Designing a minibinder for a ubiquinol-cytochrome c chaperone domain

How does a small protein grip a surface crowded with charges? The target, a ubiquinol-cytochrome c chaperone domain-containing protein from Hyphomonadaceae, offers a mostly helical site where basic and acidic side chains lie among nonpolar ones. A binder has to cover that surface without leaving charged groups cut off from both water and a partner.

Target sequence: MAFPKFWNSDSKQIRKSSDSLYSSLAAASLRPDLYEQGAAIDSFEGRAAMITVHATLVLGRLRRINTTRARKIAERLNTTVLDQFDAAYRETGVGDSSIARKVRKLAEVHYGLGKALTEAVYNSGEDSTGAVVACIQRNALSEAGRERLLALYLLHNRHRLDALDDDTVLAGDFDWALPADDEPSST

Starting minibinder, 67 residues: FREPPFKDVQEVLDYLWIDGGDFGGKPEEEVVKYFEKILEQLPEEDKPELKEILKNFLKLYRKYFRP

Folding the sequences together gives this model.
């Protein structure tokens, strides 16, 4: 079913923004520094978890914009994450019925982790660091003893995203800070 | 499922983003009835956007969460 010309232009812009945001968060999730420093686990599940980690921050930032366009972009972004999980399993040569079951499990992890991270990052009151560390520990997102490194990485990038204007965020035109091996509070 | 009322379209989307796992393994008929309930309780001015959001989530549900 075709929509008027103006609707088609909006869909293209929403797709462009969502694709840019996904490219940005996926690149951040694949940075070797996360895995080399033990902030993330270098496994299929650990890399998928990092996609959820970064997507949670982007989705939280989009929620703050609170416009129809931002909500459409957020919806498409979340769908893209799940579609990319599906694509990753298909690369392993798994059969269609096995893929569906495996992707459903990964989607459940994505939602469960995304919920826990959203509560820790945005709804924890005065002690976000402690809440995020606990979430990381409970979900085994980092190597043992490196949970605070990932927590500070998350909160630092949350604040960087908060400082950007809405149009910069919607364009996906931003970089992510690197994990800091020697955070002042951790030394 | 979270019981209505929802404050606005953003709150519905937040629920779907955060608690989308609630729909895992639920029959499609139950999901559709629930979405109709959400649509009924929000203002008319929000319904066009809300319908689009729910339609798109239903595609995702069919792909990843339907039994």
């Amino acid at each position: 079913m075709a929509f008027p010309k103006f609707w088609n232009s909006d869909s293209k812009q929403i797709r462009k923004s969502s694709d840019s945001l996904y490219s940005s968060l996926a690149a951040a999730s694949l940075r070797p520094d996360l895995y080399e420093q033990g902030a993330a686990i270098d496994s299929f599940e650990g890399r998928a978890a990092m996609i959820t980690v970064h997507a949670t921050l982007v989705l939280g930032r989009l929620r703050r914009i609170n416009t129809t366009r931002a909500r459409k972009i957020a919806e498409r972004l979340n769908t893209t994450v799940l579609d990319q999980f599906d694509a990753a399993y298909r690369e392993t040569g798994v059969g269609d019925s096995s893929i569906a079951r495996k992707v459903r499990k990964l989607a459940e992890v994505h939602y469960g982790l995304g919920k826990a991270l959203t509560e820790a990052v945005y709804n924890s009151g005065e002690d976000s660091t402690g809440a995020v560390v606990a979430c990381i520990q409970r979900n085994a997102l980092s190597e043992a003893g490196r949970e605070r490194l990932l927590a500070l990485y998350l909160l630092h990038n949350r604040h960087r995203l908060d400082a950007l204007d809405d149009d910069t965020v919607l364009a996906g035109d931003f970089d992510w800070a690197l994990p800091a091996d020697d955070e002042p509070s951790s030394t | 499922f979270r019981e209505p009322p929802f404050k606005d379209v953003q709150e519905v989307l937040d629920y779907l983003w955060i608690d989308g796992g609630d729909f895992g393994g639920k029959p499609e008929e139950e999901v559709v009835k629930y979405f109709e309930k959400i649509l009924e309780q929000l203002p008319e001015e929000d319904k066009p956007e809300l319908k689009e959001i729910l339609k798109n989530f239903l595609k995702l549900y069919r792909k990843y969460f339907r039994p």

The structures and every effect on binding described here are computed predictions, not measurements. Each variant makes one substitution in the current lead, meaning the best binder so far, and is compared with it.

1. Problem: V9, in the binder's first helix, only grazes target R71. What does V9L do? Solution: The prediction is essentially unchanged, and V9 stays. Leucine rests against R71, but binder Q10 loses its hydrogen bond to that arginine, so the gain and loss may cancel.

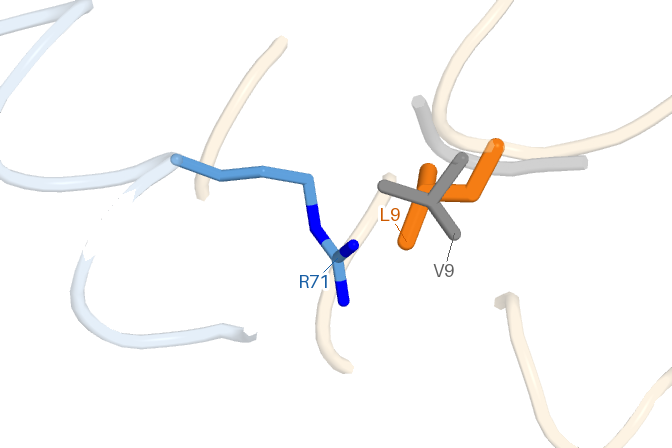
V9L beside target R71, with the old side chain in gray, the new one in orange and the target in blue. Throughout, dashed lines are the polar contacts of just the one model drawn; only those that persist from model to model count as bonds in the text.

2. Problem: Binder E52, in the third helix, forms a salt bridge with target K72. How does E52H fare? Solution: It comes out level with the current lead and is set aside. Histidine touches K72 without the charge pairing, which suggests that this salt bridge is dispensable.

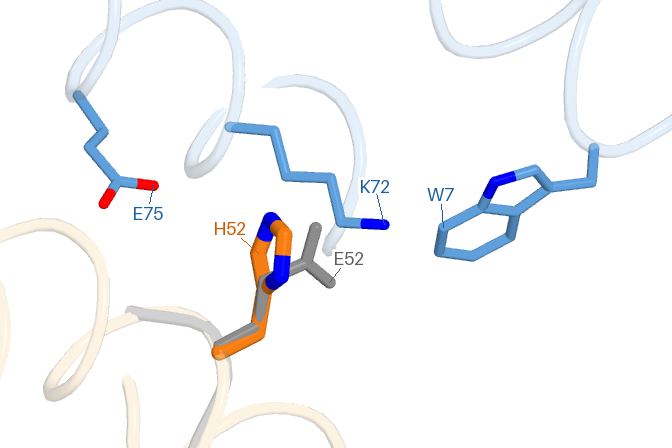
E52H with target W7, K72 and E75.

3. Problem: L13, in the binder's first helix, lies against target R71. What follows from L13P? Solution: The substitution is predicted to destabilize the complex and is dropped. The binder cannot be placed reliably, so there are no new contacts to read. Proline lacks the backbone hydrogen that helical hydrogen bonding needs, and probably disturbs this helix.

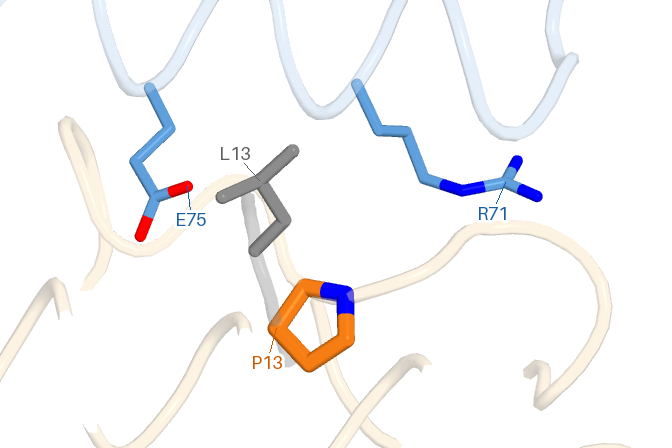
L13P with target R71 and E75.

4. Problem: Binder W17, also in the first helix, contacts target L59, R63 and A74. What is the effect of W17E? Solution: This variant comes out far behind in the prediction, and W17 remains. No dependable bound arrangement emerges. Glutamate could in principle pair with R63, but putting a charge against nonpolar L59 and A74 likely costs much more than that could return.

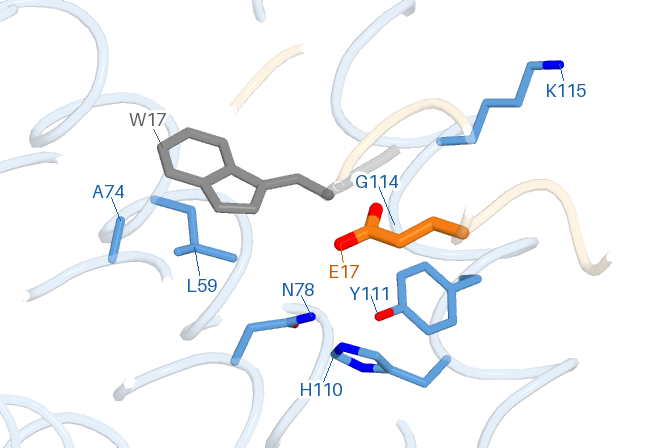
W17E laid onto the earlier design's pose, with target residues including L59, A74, N78 and Y111.

5. Problem: G24 sits in a binder loop, just brushing target R104. How does G24F compare? Solution: It is predicted to stabilize the complex greatly, and the variant becomes the current lead. Phenylalanine meets target R104, A107, E108 and Y111. Elsewhere, binder I18 reaches target T118 and the backbone of binder R66 hydrogen-bonds to R104, while binder F65 leaves A107. The likely benefit is that a nonpolar side chain now covers surface that glycine leaves open.

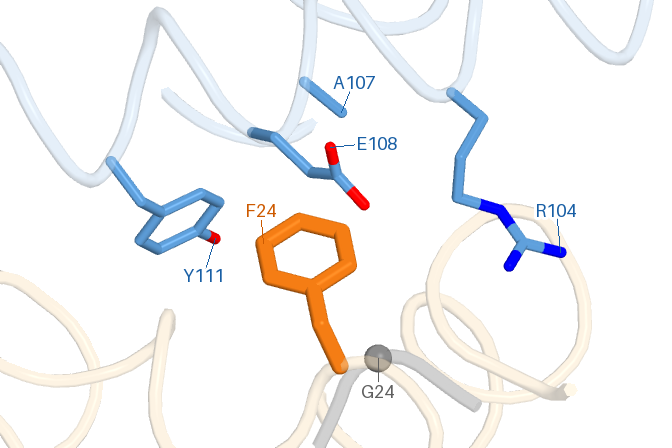
G24F with target R104, A107, E108 and Y111.

6. Problem: Binder G21, in the first helix, makes glancing contact with target Y111. What happens with G21V? Solution: The prediction puts it far behind, so glycine stays. The binder's placement becomes uncertain, leaving the cause open. One plausible reading is that the helix passes too close to Y111 to admit a branched side chain.

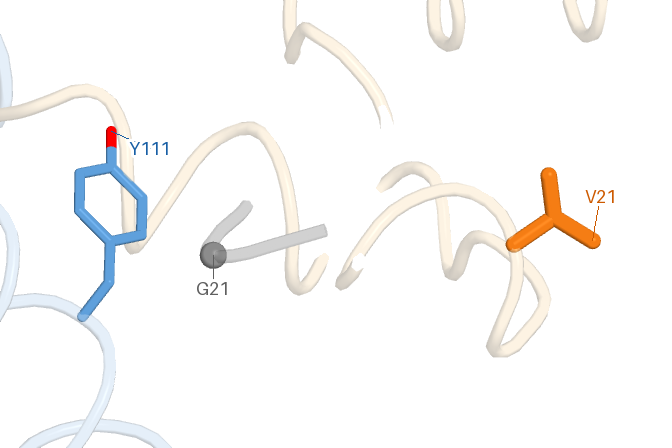
G21V laid onto the earlier design's pose, with target Y111.

7. Problem: In the current lead, W17 lies against target R63 and A74. What does W17I bring? Solution: It comes out ahead in the prediction and joins G24F in the new current lead. Isoleucine contacts target L59 and A74. Taken with the glutamate result, this suggests that the spot needs nonpolar character, and that a compact aliphatic group fits it better than a broad ring.

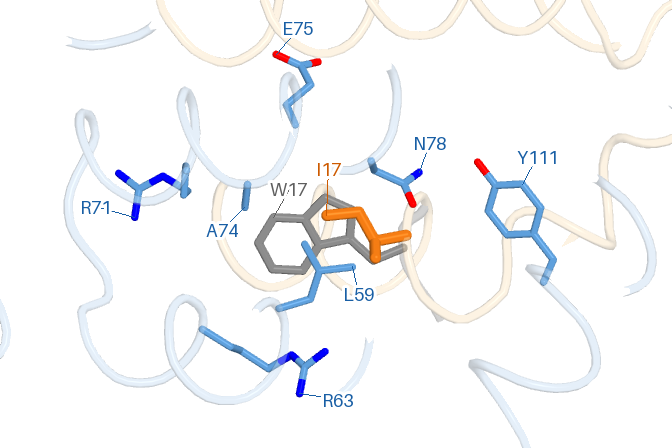
W17I with target residues including L59, R63 and A74.

8. Problem: D19, in the binder's first helix, makes a salt bridge to target K115. Where does D19W land? Solution: Predicted stability hardly moves, and D19 is kept. Tryptophan leans on K115, and contact with the lysine's carbon chain may make up for the missing charge pair.

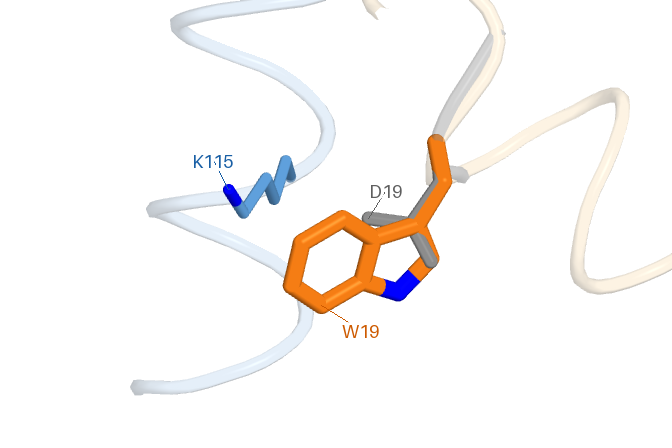
D19W with target K115.

9. Problem: The binder's loop residue F24 touches target R104, A107, E108 and Y111. What comes of F24W? Solution: The two designs rank about equally, so F24 stays. Tryptophan retains R104, A107 and E108 but not Y111, and binder R66 loses its backbone hydrogen bond to R104. The larger ring appears to offer no net advantage.

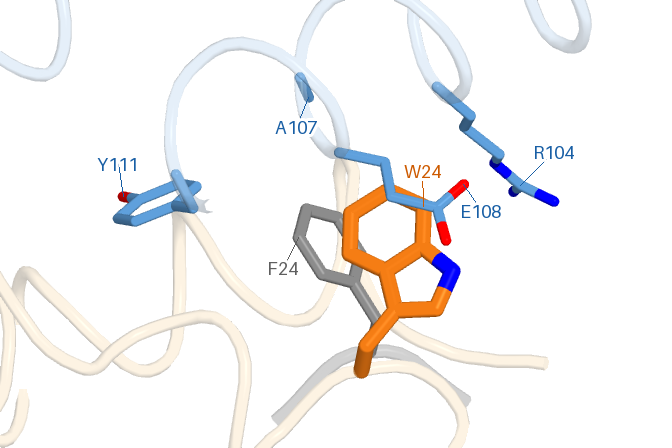
F24W with target R104, A107, E108 and Y111.

10. Problem: L16, in the binder's first helix, scarcely reaches target Y111. Does L16I matter? Solution: The prediction registers no real difference, and leucine remains. Isoleucine is just as marginal a neighbor of Y111, which probably explains why exchanging these similar side chains has so little effect.

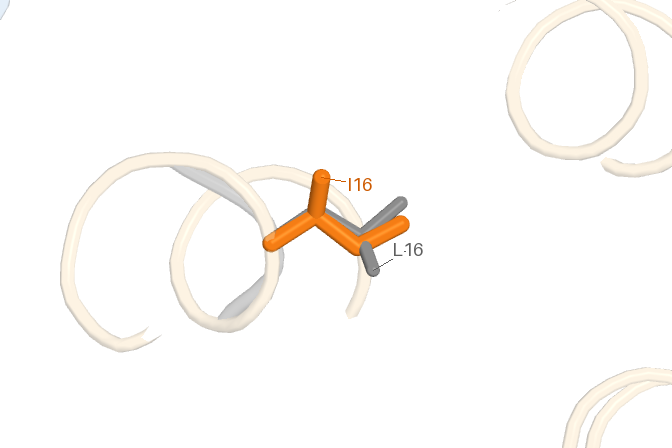
L16I, with no target residue near enough to be drawn.

11. Problem: Binder K55, in the third helix, has no consistent contact with the target. What does K55W change? Solution: The variant ties with the current lead and is not carried forward. Tryptophan finds no lasting partner either, so its large surface presumably goes unused.

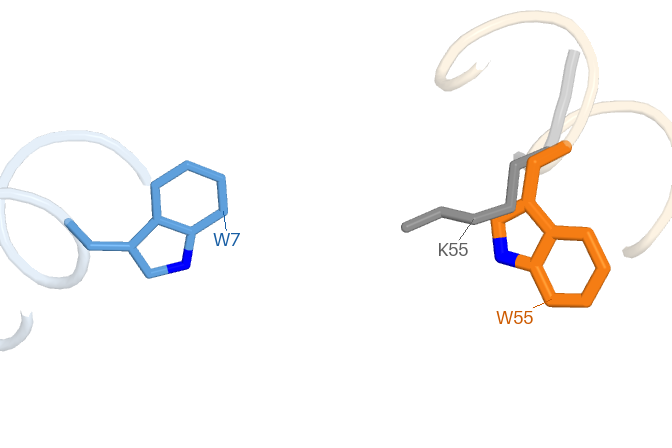
K55W with target W7.

12. Problem: I53, in the binder's third helix, now only skims target E75. How does I53R perform? Solution: It comes out about even, and I53 stays. Arginine forms a salt bridge with E75 but also sits near the positive charge of target K72. Attraction and repulsion may offset each other, although contacts also shift around binder Q10, D14 and I18.

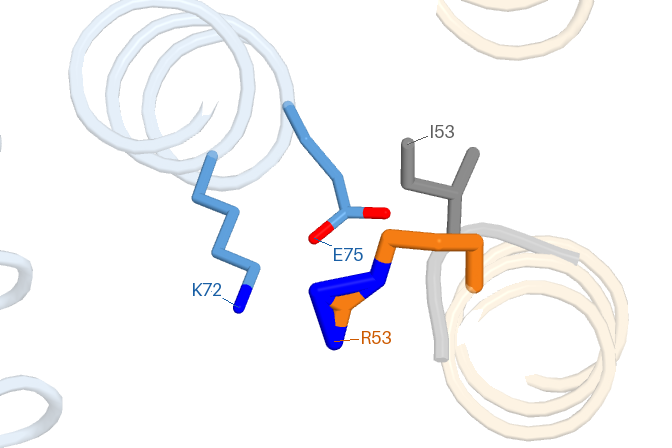
I53R with target K72 and E75.

13. Problem: Binder F24 spans target R104, A107, E108 and Y111. What is the result of F24V? Solution: Predicted stability is much the same, and the current lead keeps F24. Valine touches only R104 and E108, while binder Y64 gains contact with target D86 and binder F65 with target L82. Since valine, phenylalanine and tryptophan rank alike, the advantage over glycine may lie in covering R104 and E108, which needs no aromatic ring.

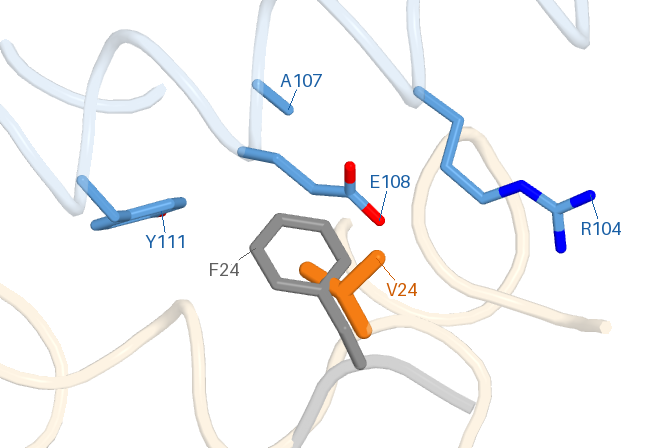
F24V with target R104, A107, E108 and Y111.

14. Problem: D14, in the binder's first helix, pairs with target R63 through a salt bridge. What does D14L do to the complex? Solution: The substitution is neutral in the prediction and is left out. Leucine lies along R63, and binder Q10 gains a hydrogen bond to that residue's backbone. Together these may compensate for the lost bridge.

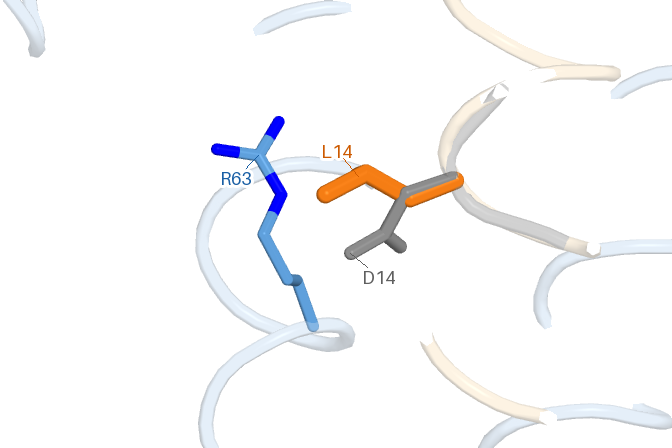
D14L with target R63.

15. Problem: Binder E49, in the third helix, hydrogen-bonds to target T68 and forms a salt bridge with target R71. How does E49D rank? Solution: It finishes alongside the current lead, which retains E49. The shorter aspartate keeps the bond to T68 but gives up the bridge, suggesting that this charge pair adds little.

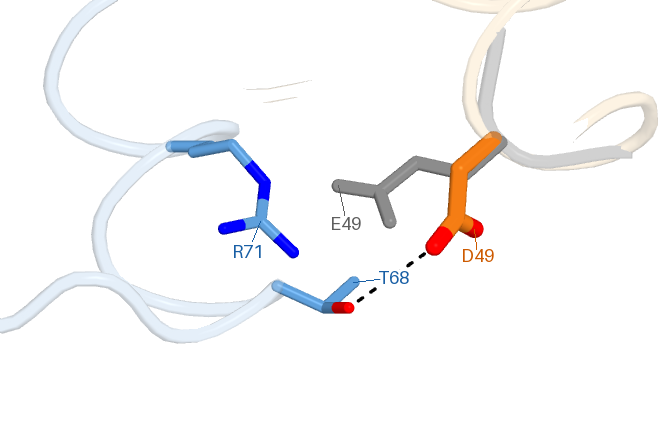
E49D with target T68 and R71.

16. Problem: F65, late in the binder's third helix, rests against target Y111. What happens on making F65L? Solution: No clear shift is predicted, and F65 stays. Leucine still meets Y111, though binder F24 loses touch with target A107 and Y111. A smaller nonpolar side chain seems adequate here.

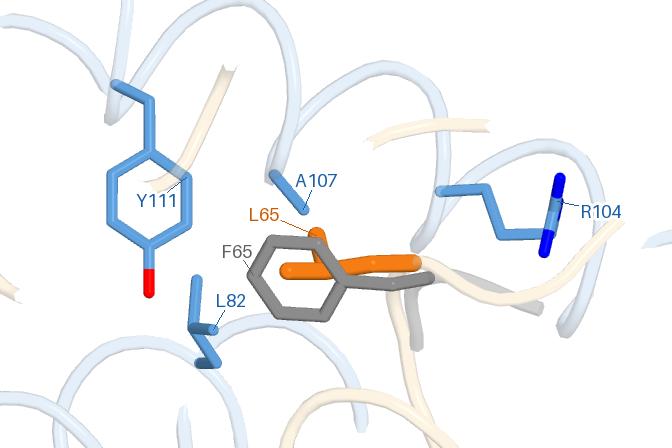
F65L with target L82, R104, A107 and Y111.

17. Problem: Q10, in the binder's first helix, touches target N66 and hydrogen-bonds to target R71. What does Q10D yield? Solution: It comes out level in the prediction and is not adopted. Aspartate hydrogen-bonds to target T68, and both it and binder D14 form salt bridges with R71. However, binder E49 loses its bond to T68, and binder I18 and F24 give up some contact, so interactions appear mainly to be redistributed.

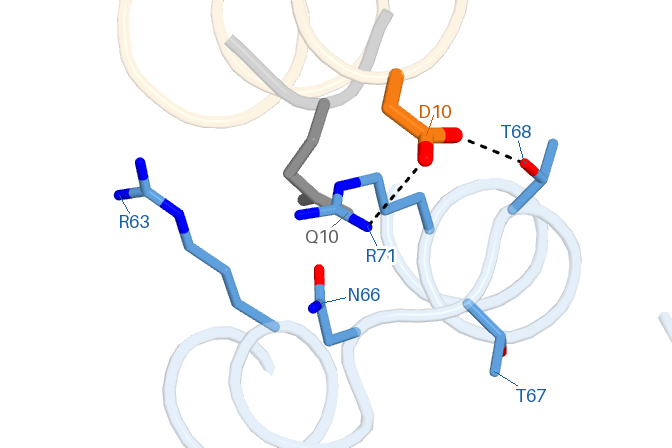
Q10D with target R63, N66, T67, T68 and R71.

18. Problem: Binder V9 still sits at the fringe of target R71. How does V9I turn out? Solution: Predicted stability holds steady, and valine is retained. Isoleucine makes fuller contact with R71, as leucine does, but extra contact at this position seems to count for little.

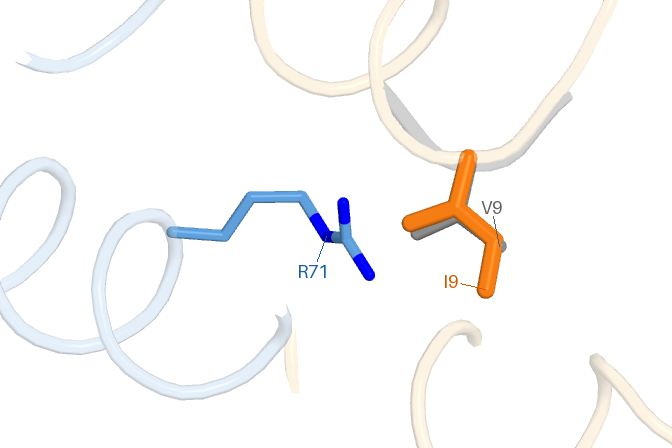
V9I with target R71.

The best design overall is variant 7, which carries G24F and W17I. It comes out far ahead of the starting design in the prediction, and its interface is modelled with confidence.

Final sequence: FREPPFKDVQEVLDYLIIDGGDFFGKPEEEVVKYFEKILEQLPEEDKPELKEILKNFLKLYRKYFRP

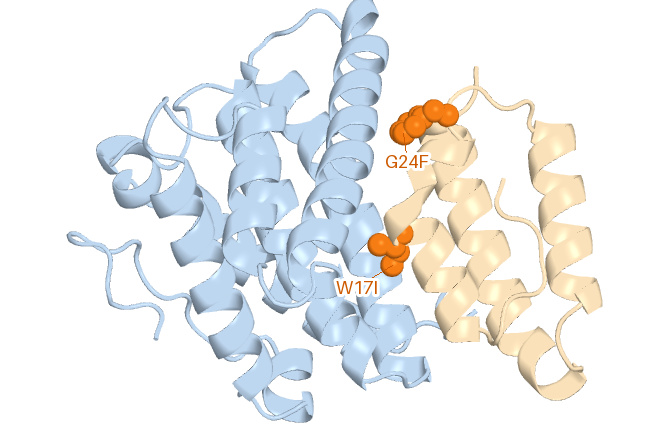
The whole final complex, with the target in pale blue, the binder in pale orange and the substituted side chains I17 and F24 as orange spheres.

What does this target want from a binder? The predictions favor nonpolar side chains at two binder positions above all. At 17, facing target L59 and A74, isoleucine is preferred to tryptophan. At 24, they favor a side chain that covers target R104 and E108, with phenylalanine, tryptophan and valine serving about equally.

The modelled interface also rests on binder L13 against target R71, binder I18 against target R63, K115 and T118, and phenylalanine or leucine at binder position 65 against target Y111. Binder L60 and Y64 cover target L82, and binder K63 and N56 make polar contacts with target D83 and E75, respectively. Positions 18, 56, 60, 63 and 64 are never varied, so their preferences remain untested.

The individual salt bridges from binder positions 14, 19, 49 and 52 look replaceable, at least one at a time, and new ones from 10 or 53 bring no predicted gain. Neither does added bulk at 9 or 55. What the predictions argue against is proline at helical position 13 and, more strongly, a negative charge at 17 or a branched side chain in place of the binder's G21.